# Reading a helical interface: a minibinder against TPRKB-like

The target is EKC/KEOPS complex subunit TPRKB-like from Neoptera; the sequence shown may be one domain of it.

Target sequence: MSDDLNVFCEELDSCTGLRISIALLRNVENSKDVKAKVMSGSLQCAVIKASLIVDPCQVVVAANRAAIGLSTGTMVTRSVYTELLFNLSISKNISQSLIKFGVHEDDQDILVATFDKQDASSIDSVLSEIVGRLVPLSELRNICDRKLVCKSYKVGDLEAKTTTLLDSVVSRIATSEFVSH

The starting binder is a minibinder of 92 residues.

Starting binder sequence: MSPLWEEILEEQKEIVKENTRDNPSLQKMFIRVLTSRIKLLAAEIGGKVSDEEIEKQYEKLRKKLKKEKKKLMTAELFSMFFKFFAKLRKLR

This is the structural model for those sequences.
Amino acid sequence: MSDDLNVFCEELDSCTGLRISIALLRNVENSKDVKAKVMSGSLQCAVIKASLIVDPCQVVVAANRAAIGLSTGTMVTRSVYTELLFNLSISKNISQSLIKFGVHEDDQDILVATFDKQDASSIDSVLSEIVGRLVPLSELRNICDRKLVCKSYKVGDLEAKTTTLLDSVVSRIATSEFVSH
Amino acid sequence: MSPLWEEILEEQKEIVKENTRDNPSLQKMFIRVLTSRIKLLAAEIGGKVSDEEIEKQYEKLRKKLKKEKKKLMTAELFSMFFKFFAKLRKLR
């Protein structure tokens, strides 16, 4: 059973029939093993570099795009999980996007995301494969490298004074395939 | 913000609400994002594009939205909004 205090769950657009579940782990000891399992397909999840994530909503928007792509047959990558990682990026280069937002072998702080149909939950099974400390998602504020996020999403000075970083990032993710930044 | 920008924002909010009626959390998040984007656009334009031209470009968006007889995915909807924003940025 998911821990409601430490697992964020969100329904995606109703046409997808999917939910996204997100968990934050710190002090992860087996990122190399986790990366290998994700790349081979033996672990069905997205494993995301936590330092690039401002808030769970950033992941939700990328996940929603991926789920829509799955349901409409318009994905550009091979799985909904690589699509989520691609959608987090403003780069059109798939490999660069997966390398940037995906887990690295020495990463100690990661987000884990799973897609599930209603009444199913796969995140606990995925979490059992990861050696680390499950923490509240509010700890992202201590992990996120906000300067690197600003650089990665090309957030300029006027925008930074006018709106929140999260809103800047989410808007780019929602429209990245249609808008130059 | 000017009355024109407030009218545009309120119309776009209603479109977002209709297209996210089944998910209040996504609705709230997207309305926040839309509000911040329109405030930013208004600041960036800063009088460099006349209200007449803004209204002309927005009417093109309204016509495109009317042609869509189905409920739009959130990505499709924001793509249409942001194309309108991009046109105004280009005209300034």

The structures and the binding outcomes described here all come from computation, and none has been measured.

## Helix 2 and the loop before it

The first design carries two neighboring substitutions on the binder's helix 2, Thr35 to Asn and Ser36 to Ala. The grip of this variant on the target is predicted to loosen, so the starting binder remains the parent. Residue 35 has no steady target contact either before or after. Ser36 hydrogen-bonds to the target's Thr163 and packs against its Asp167; Ala36 keeps only the packing. Elsewhere, binder Arg37 loses its salt bridge with target Glu159. The likely reason is that alanine has no polar group with which to replace the serine's hydrogen bond, although the two substitutions are not separated here.

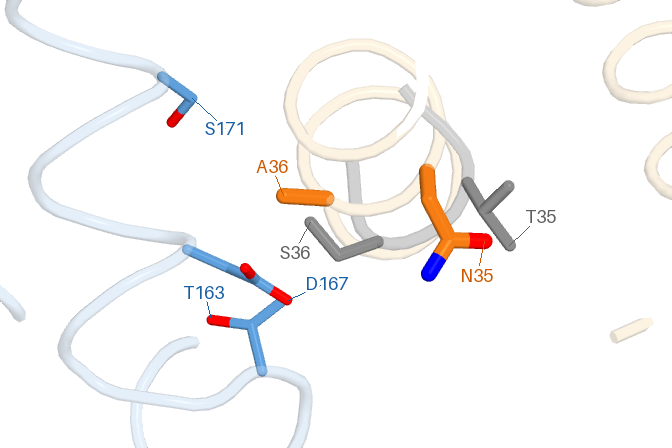
Thr35 to Asn and Ser36 to Ala, with the old side chains in gray, the new ones in orange and the target's Thr163, Asp167 and Ser171 in blue. In every panel, a dashed line is a polar contact in that particular model; only those that persist from model to model count as bonds in the text.

The next design changes Asn23, in the loop before helix 2, to Tyr, and Phe30, on the helix, to Tyr. Annotation for the binder: Asn23 to Tyr with Phe30 to Tyr is predicted to make it bind the target better. It becomes the new parent. Asn23 hydrogen-bonds to the backbone of target Glu11, whereas Tyr23 packs against Asp13, Cys15 and Ile68. Phe30 has no steady contact; Tyr30 packs against Ala174 and Phe178. The whole pose shifts, and the binder's Ser25 and Leu26 now hydrogen-bond to Asp13. Two broad aromatic rings probably bury more surface than the old contacts did, but the gain cannot be divided between them.

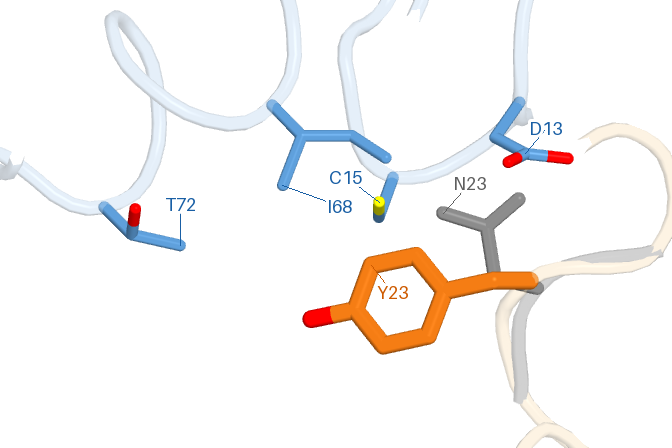
Asn23 to Tyr, with the old binder laid onto the new pose, beside the target's Asp13, Cys15, Ile68 and Thr72.

## Along helix 2, from residue 26 to residue 40

Ser36 to Ala returns, now paired with Leu40 to Gln. The variant shows much poorer predicted binding, and the parent stands. In the parent, Ser36 hydrogen-bonds to target Ser171, and Leu40 packs against Leu158, Glu159 and Thr162. The model finds no placement of the variant that it can trust, so there are no new contacts to compare. A plausible cause is the exchange of a greasy side chain for a polar one at position 40.

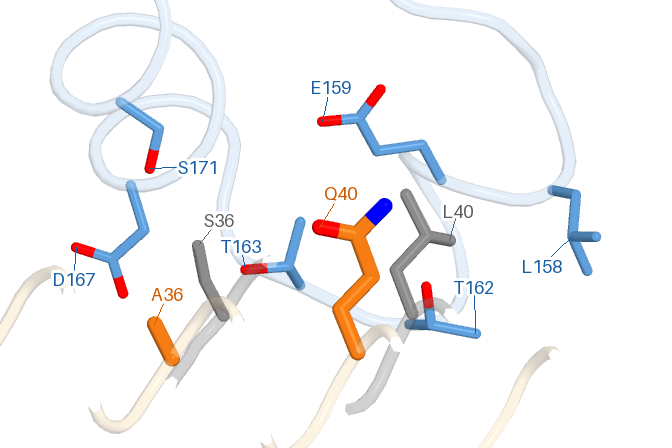
Leu40 to Gln and Ser36 to Ala, near the target's Leu158, Glu159, Thr162, Thr163, Asp167 and Ser171.

Leu26 to Tyr and Leu40 to Asn come next. According to the prediction, this variant binds the target far worse than the parent, which is kept. Leu26, at the start of helix 2, gives a backbone hydrogen bond to target Asp13, while Leu40 makes the packing contacts already described. Again no reliable pose emerges. Asn40 is short and polar, which may be costly beside Leu158, but the part played by Tyr26 remains unknown.

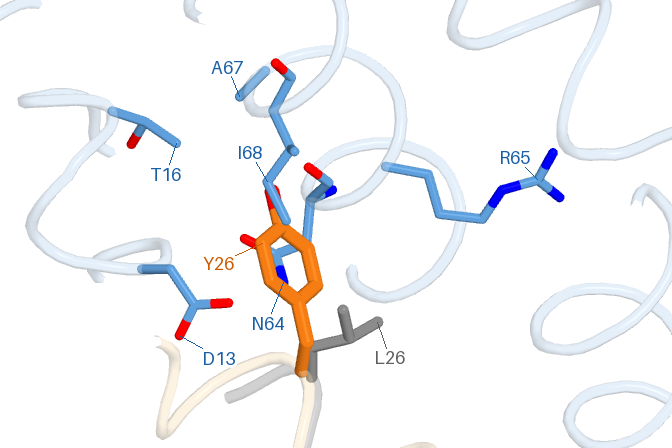
Leu26 to Tyr, with the variant laid onto the earlier design's pose, near the target's Asp13, Thr16, Asn64, Arg65, Ala67 and Ile68.

The following design replaces Arg32 with Asn and Val33 with Pro, both in helix 2. For this variant, predicted affinity for the target falls a long way relative to the parent, which is retained. Arg32 forms a salt bridge with target Asp167, and Val33 packs against Ser171. The variant's pose is too uncertain to read. Asparagine has no charge with which to keep the salt bridge, and proline tends to disrupt a helix; either could contribute.

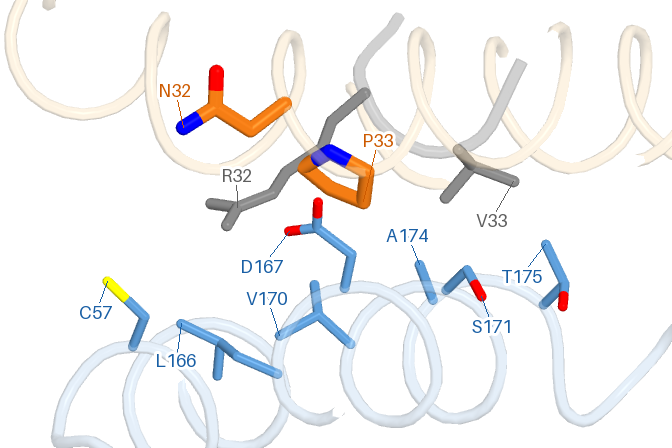
Val33 to Pro and Arg32 to Asn, with the target's Cys57, Leu166, Asp167, Val170, Ser171, Ala174 and Thr175.

## The loop, helix 2 and helix 4

Tyr23 to Ala is combined with Leu40 to Thr. The grip of this variant on the target is predicted to loosen severely, and the parent stays. Both positions lose all steady contact: Tyr23 with Asp13, Cys15 and Ile68, and Leu40 with Leu158, Glu159 and Thr162. The pose shifts, and the hydrogen bonds from binder Ser25 and Leu26 to Asp13 disappear. New contacts to target Asn64 and Cys57 do not make up for this, presumably because both replacements are much smaller.

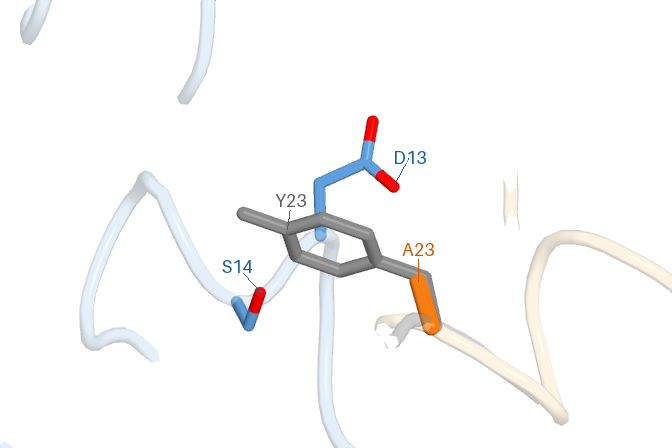
Tyr23 to Ala, with the old binder laid onto the new pose, near the target's Asp13 and Ser14.

Next, Met29 on helix 2 becomes Ala, and Ala75 on helix 4 becomes Phe. Annotation for the binder: Met29 to Ala with Ala75 to Phe is predicted to make it bind the target much worse. The parent is unchanged. Met29 packs against Val61 and Val170, and Ala29 hardly reaches them. Phe75 touches target Phe178, just as Ala75 does. The lost methionine bulk is the likelier cause, though Phe75 is not tested alone.

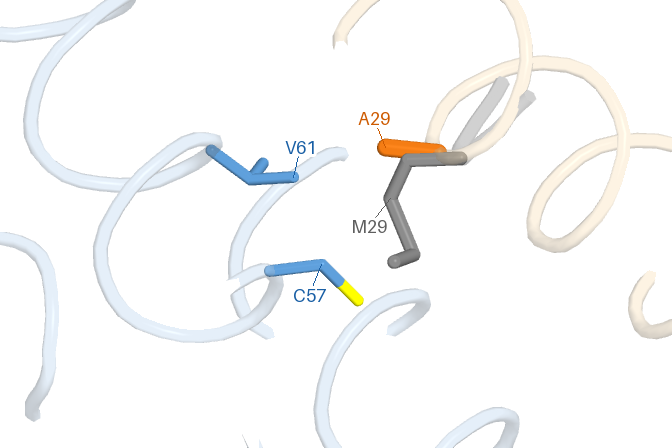
Met29 to Ala, with the old binder laid onto the new pose, beside the target's Cys57 and Val61.

Ser36 to Asn and Leu40 to Gln are then tried together. The variant shows far poorer predicted binding, and the parent is kept. Asn36 exchanges the hydrogen bond to Ser171 for one to Asp167, so this position remains engaged. Gln40 makes only marginal contact with Glu159 and Thr163, and the salt bridge between binder Arg37 and target Glu159 is lost. The weak spot is probably residue 40, where a polar side chain replaces a hydrophobic one.

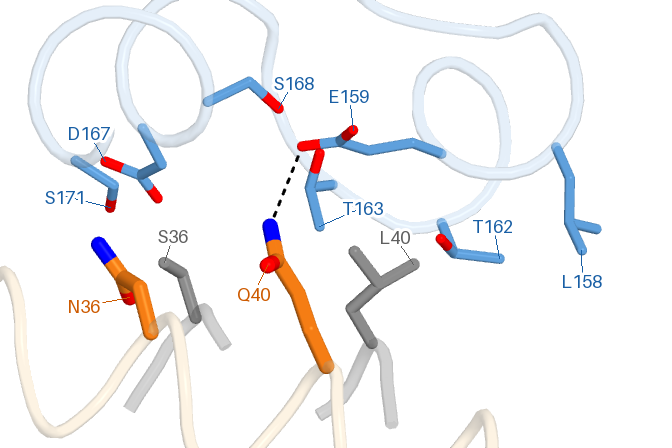
Leu40 to Gln and Ser36 to Asn, with the target's Leu158, Glu159, Thr162, Thr163, Asp167, Ser168 and Ser171.

Thr35 to Asn now appears alone. According to the prediction, this variant binds the target about as well as the parent, which is not replaced. Neither side chain makes a steady target contact, which probably explains why the exchange matters so little.

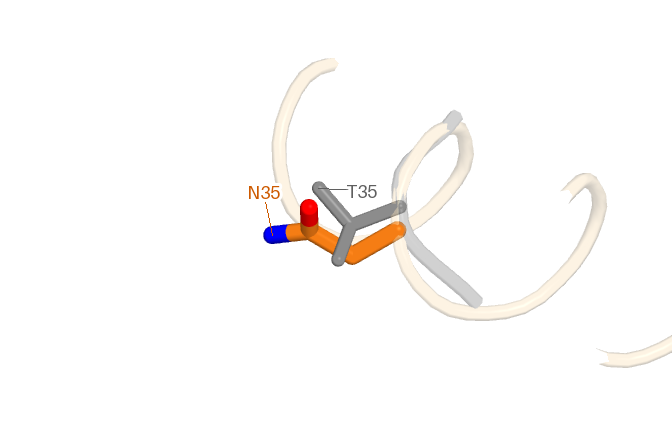
Thr35 to Asn on the binder's helix 2, where no target residue is close enough to be drawn.

## Position 25 and the target's Asp13 loop

At the start of helix 2, Ser25 becomes Val. For this variant, predicted affinity for the target rises relative to the parent, and it takes over that role. Ser25 hydrogen-bonds to Asp13 through both its backbone and its side chain. Val25 keeps the backbone bond, gives up the other, and packs against Leu12, Asp13 and Asn64. The hydrophobic side chain apparently gains more from packing than the hydroxyl gains from its hydrogen bond.

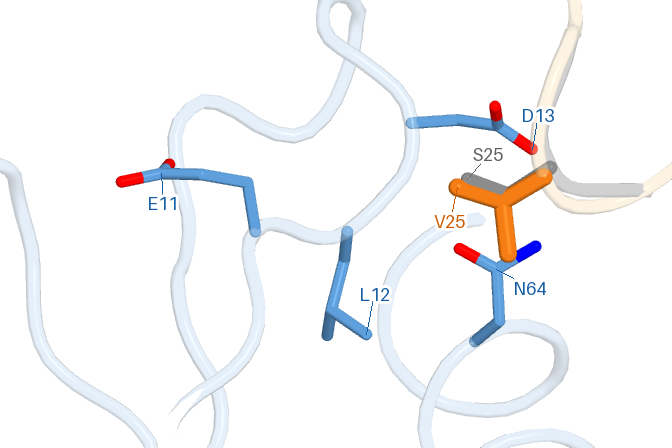
Ser25 to Val, beside the target's Glu11, Leu12, Asp13 and Asn64.

## Helix 2 and helix 4 against the target's helices

A single substitution follows, Leu40 to His. The grip of this variant on the target is predicted to loosen greatly, so the parent stands. His40 still packs against Leu158 and Glu159 but loses Thr162. Nearby, Ser36 loses its hydrogen bond to Ser171, and Arg37 its salt bridge with Glu159. Histidine is more polar than leucine and probably suits this partly greasy surface less well.

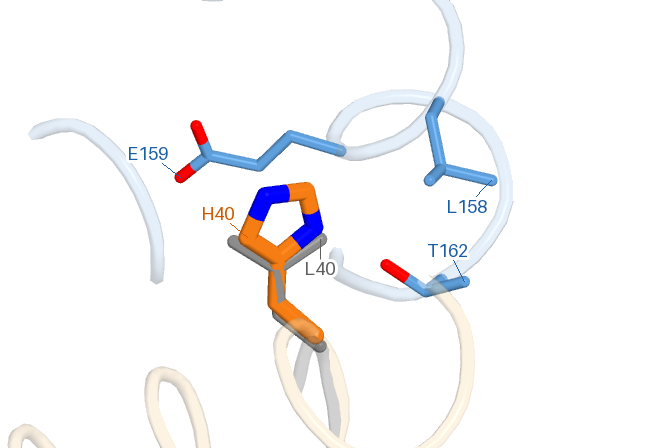
Leu40 to His, with the target's Leu158, Glu159 and Thr162.

Glu44 to Leu, late in helix 2, is joined by Phe78 to Tyr on helix 4. Annotation for the binder: Glu44 to Leu with Phe78 to Tyr is predicted to make it bind the target much worse. The parent is retained. Both new side chains keep the old partners: Leu158 for residue 44, Thr175 and Phe178 for residue 78. Only the packing of binder Arg32 against Leu166 is lost. These contacts do not explain so large a drop.

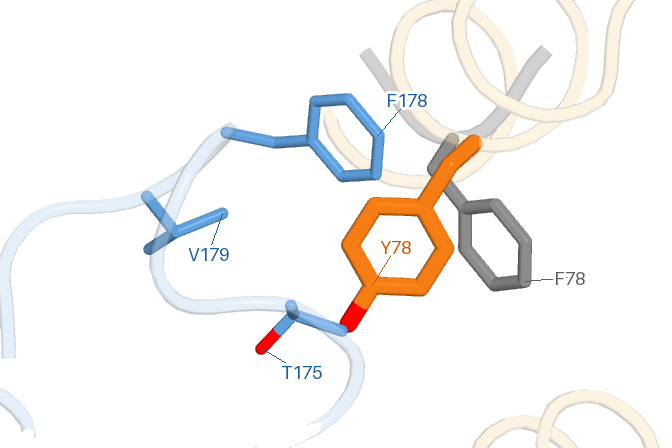
Phe78 to Tyr, near the target's Thr175, Phe178 and Val179.

Leu26 to Lys is now paired with Leu40 to His. The variant shows poorer predicted binding, and the parent remains. Lys26 keeps the backbone hydrogen bond to Asp13. His40 again loses Thr162, and Arg37 trades its salt bridge with Glu159 for a hydrogen bond to Ser171. The setback is smaller than with His40 alone, so Lys26 adds no evident harm, and the less suitable histidine probably accounts for the loss.

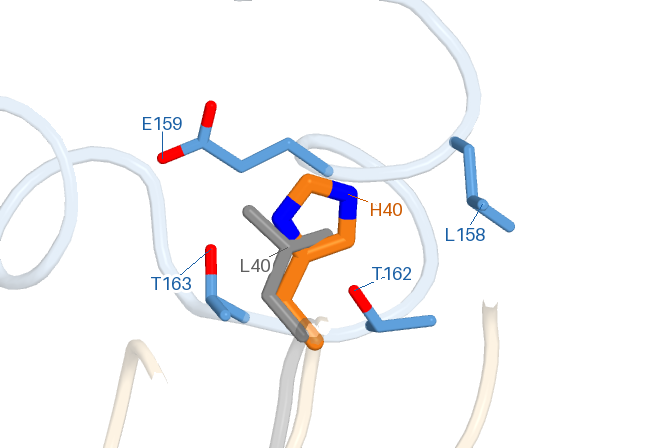
Leu40 to His in the variant that also carries Lys26, with the target's Leu158, Glu159, Thr162 and Thr163.

Leu26 to Phe and Ala43 to Asn form the next pair. According to the prediction, this variant binds the target far worse than the parent, which stays in place. Phe26 retains the backbone hydrogen bond to Asp13, and residue 43 makes only slight contact before and after. Binder Lys28 gains a salt bridge with Glu10, but Tyr30 loses Phe178, and Ser36 and Arg37 lose contacts with Ser171. Why these distant contacts are lost is not clear from the model.

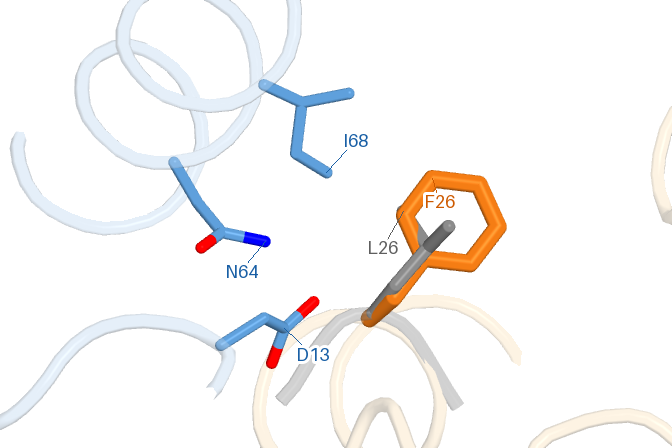
Leu26 to Phe, near the target's Asp13, Asn64 and Ile68.

## The loop and the two ends of helix 2

In the loop, Tyr23 becomes Gln. For this variant, predicted affinity for the target falls relative to the parent, which is kept. Tyr23 packs against Asp13, Cys15 and Ile68; Gln23 holds only Asp13. The loss of the aromatic ring, and of its contact with Ile68, is the probable reason.

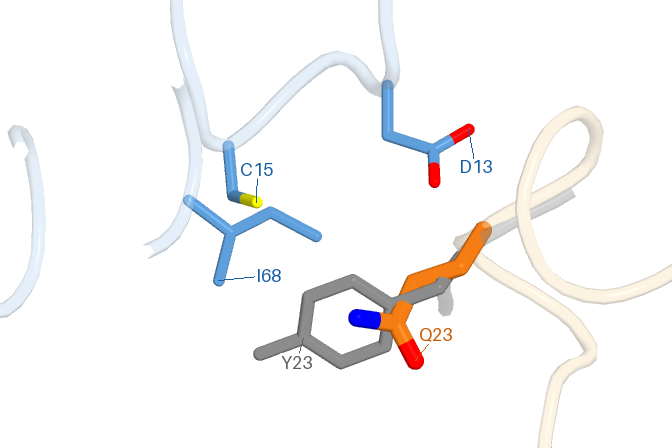
Tyr23 to Gln, with the target's Asp13, Cys15 and Ile68.

Ser36 to Arg and Glu44 to Asp are introduced together. The grip of this variant on the target is predicted to loosen drastically, and the parent holds. Arg36 makes many contacts, including a salt bridge with Glu159 and a hydrogen bond to Ser171. However, Arg37 loses its own salt bridge with Glu159, and Asp44 scarcely meets Leu158. Arg36 also lies close to target Arg172, and this repulsion between like charges may offset its gains.

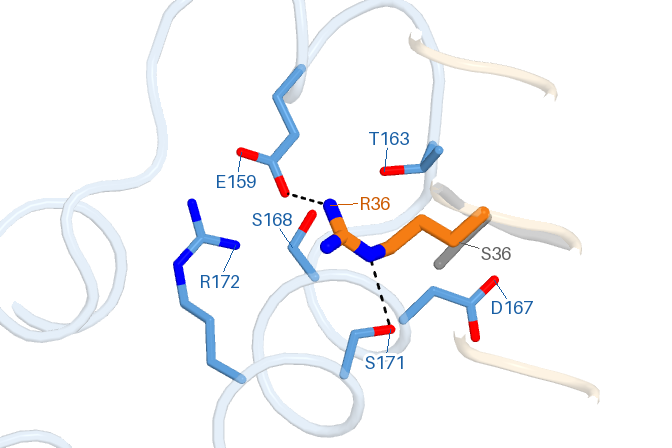
Ser36 to Arg, among the target's Glu159, Thr163, Asp167, Ser168, Ser171 and Arg172.

Tyr23 to Gln returns, this time with Leu26 to Met. Annotation for the binder: Tyr23 to Gln with Leu26 to Met is predicted to make it bind the target better. It becomes the parent. Gln23 again keeps only Asp13. Met26 retains the backbone hydrogen bond to Asp13 and also packs against Val61, Asn64, Arg65 and Ala174. Because Gln23 alone weakens predicted binding, the improvement appears to depend on Met26, whose long, hydrophobic side chain probably supplies the added packing.

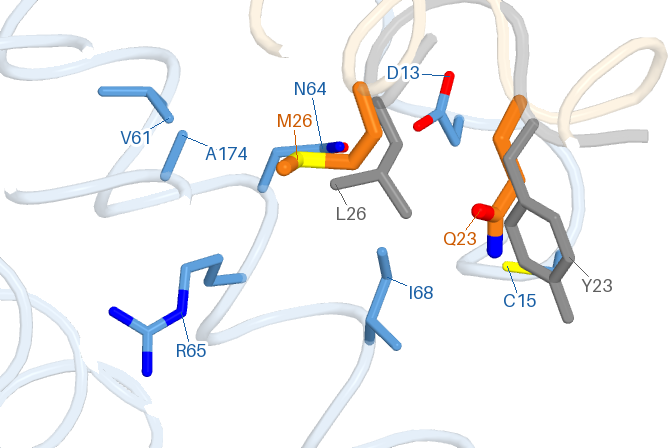
Leu26 to Met and Tyr23 to Gln, with the target's Asp13, Cys15, Val61, Asn64, Arg65, Ile68 and Ala174.

## The completed interface

This last variant is the best overall, and its predicted binding is far better than that of the starting binder. It differs from the start at four positions: Gln23, Val25, Met26 and Tyr30.

Final binder sequence: MSPLWEEILEEQKEIVKENTRDQPVMQKMYIRVLTSRIKLLAAEIGGKVSDEEIEKQYEKLRKKLKKEKKKLMTAELFSMFFKFFAKLRKLR

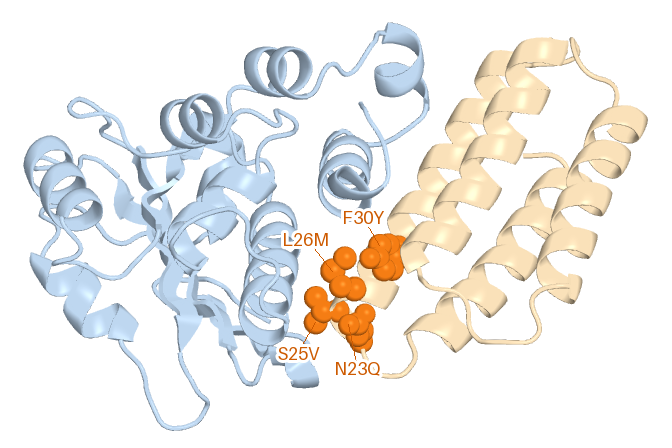
The whole final complex, with the target in pale blue, the binder in pale orange and the side chains that differ from the start as orange spheres.

## What this target wants from a binder

The predictions favor a binder whose helix 2 carries most of the interface. At its start, position 25 favors a hydrophobic side chain such as valine, with the backbone still bonded to Asp13. Position 26 favors methionine, at least beside Gln23; the tyrosine, lysine and phenylalanine variants all fare worse, but each includes a second substitution. In the loop, Tyr23 outperforms Gln23 when Leu26 is present, so the two positions are best chosen together.

Farther along, position 40 gives the firmest lesson: keep leucine. Every polar replacement there accompanies a loss, and histidine does so even alone. Met29 seems to need its bulk, and Tyr30 appears useful, though neither is tested in isolation. Ser36 is best left small and polar, with the same reservation. Position 35 tolerates change because it faces no steady partner.

For charge, the predictions favor keeping Arg32 opposite Asp167 and Arg37 opposite Glu159, while avoiding further positive charge near Arg172. Proline within helix 2 is a poor risk. On helix 4, Phe78 is best left alone, although the contacts do not show why.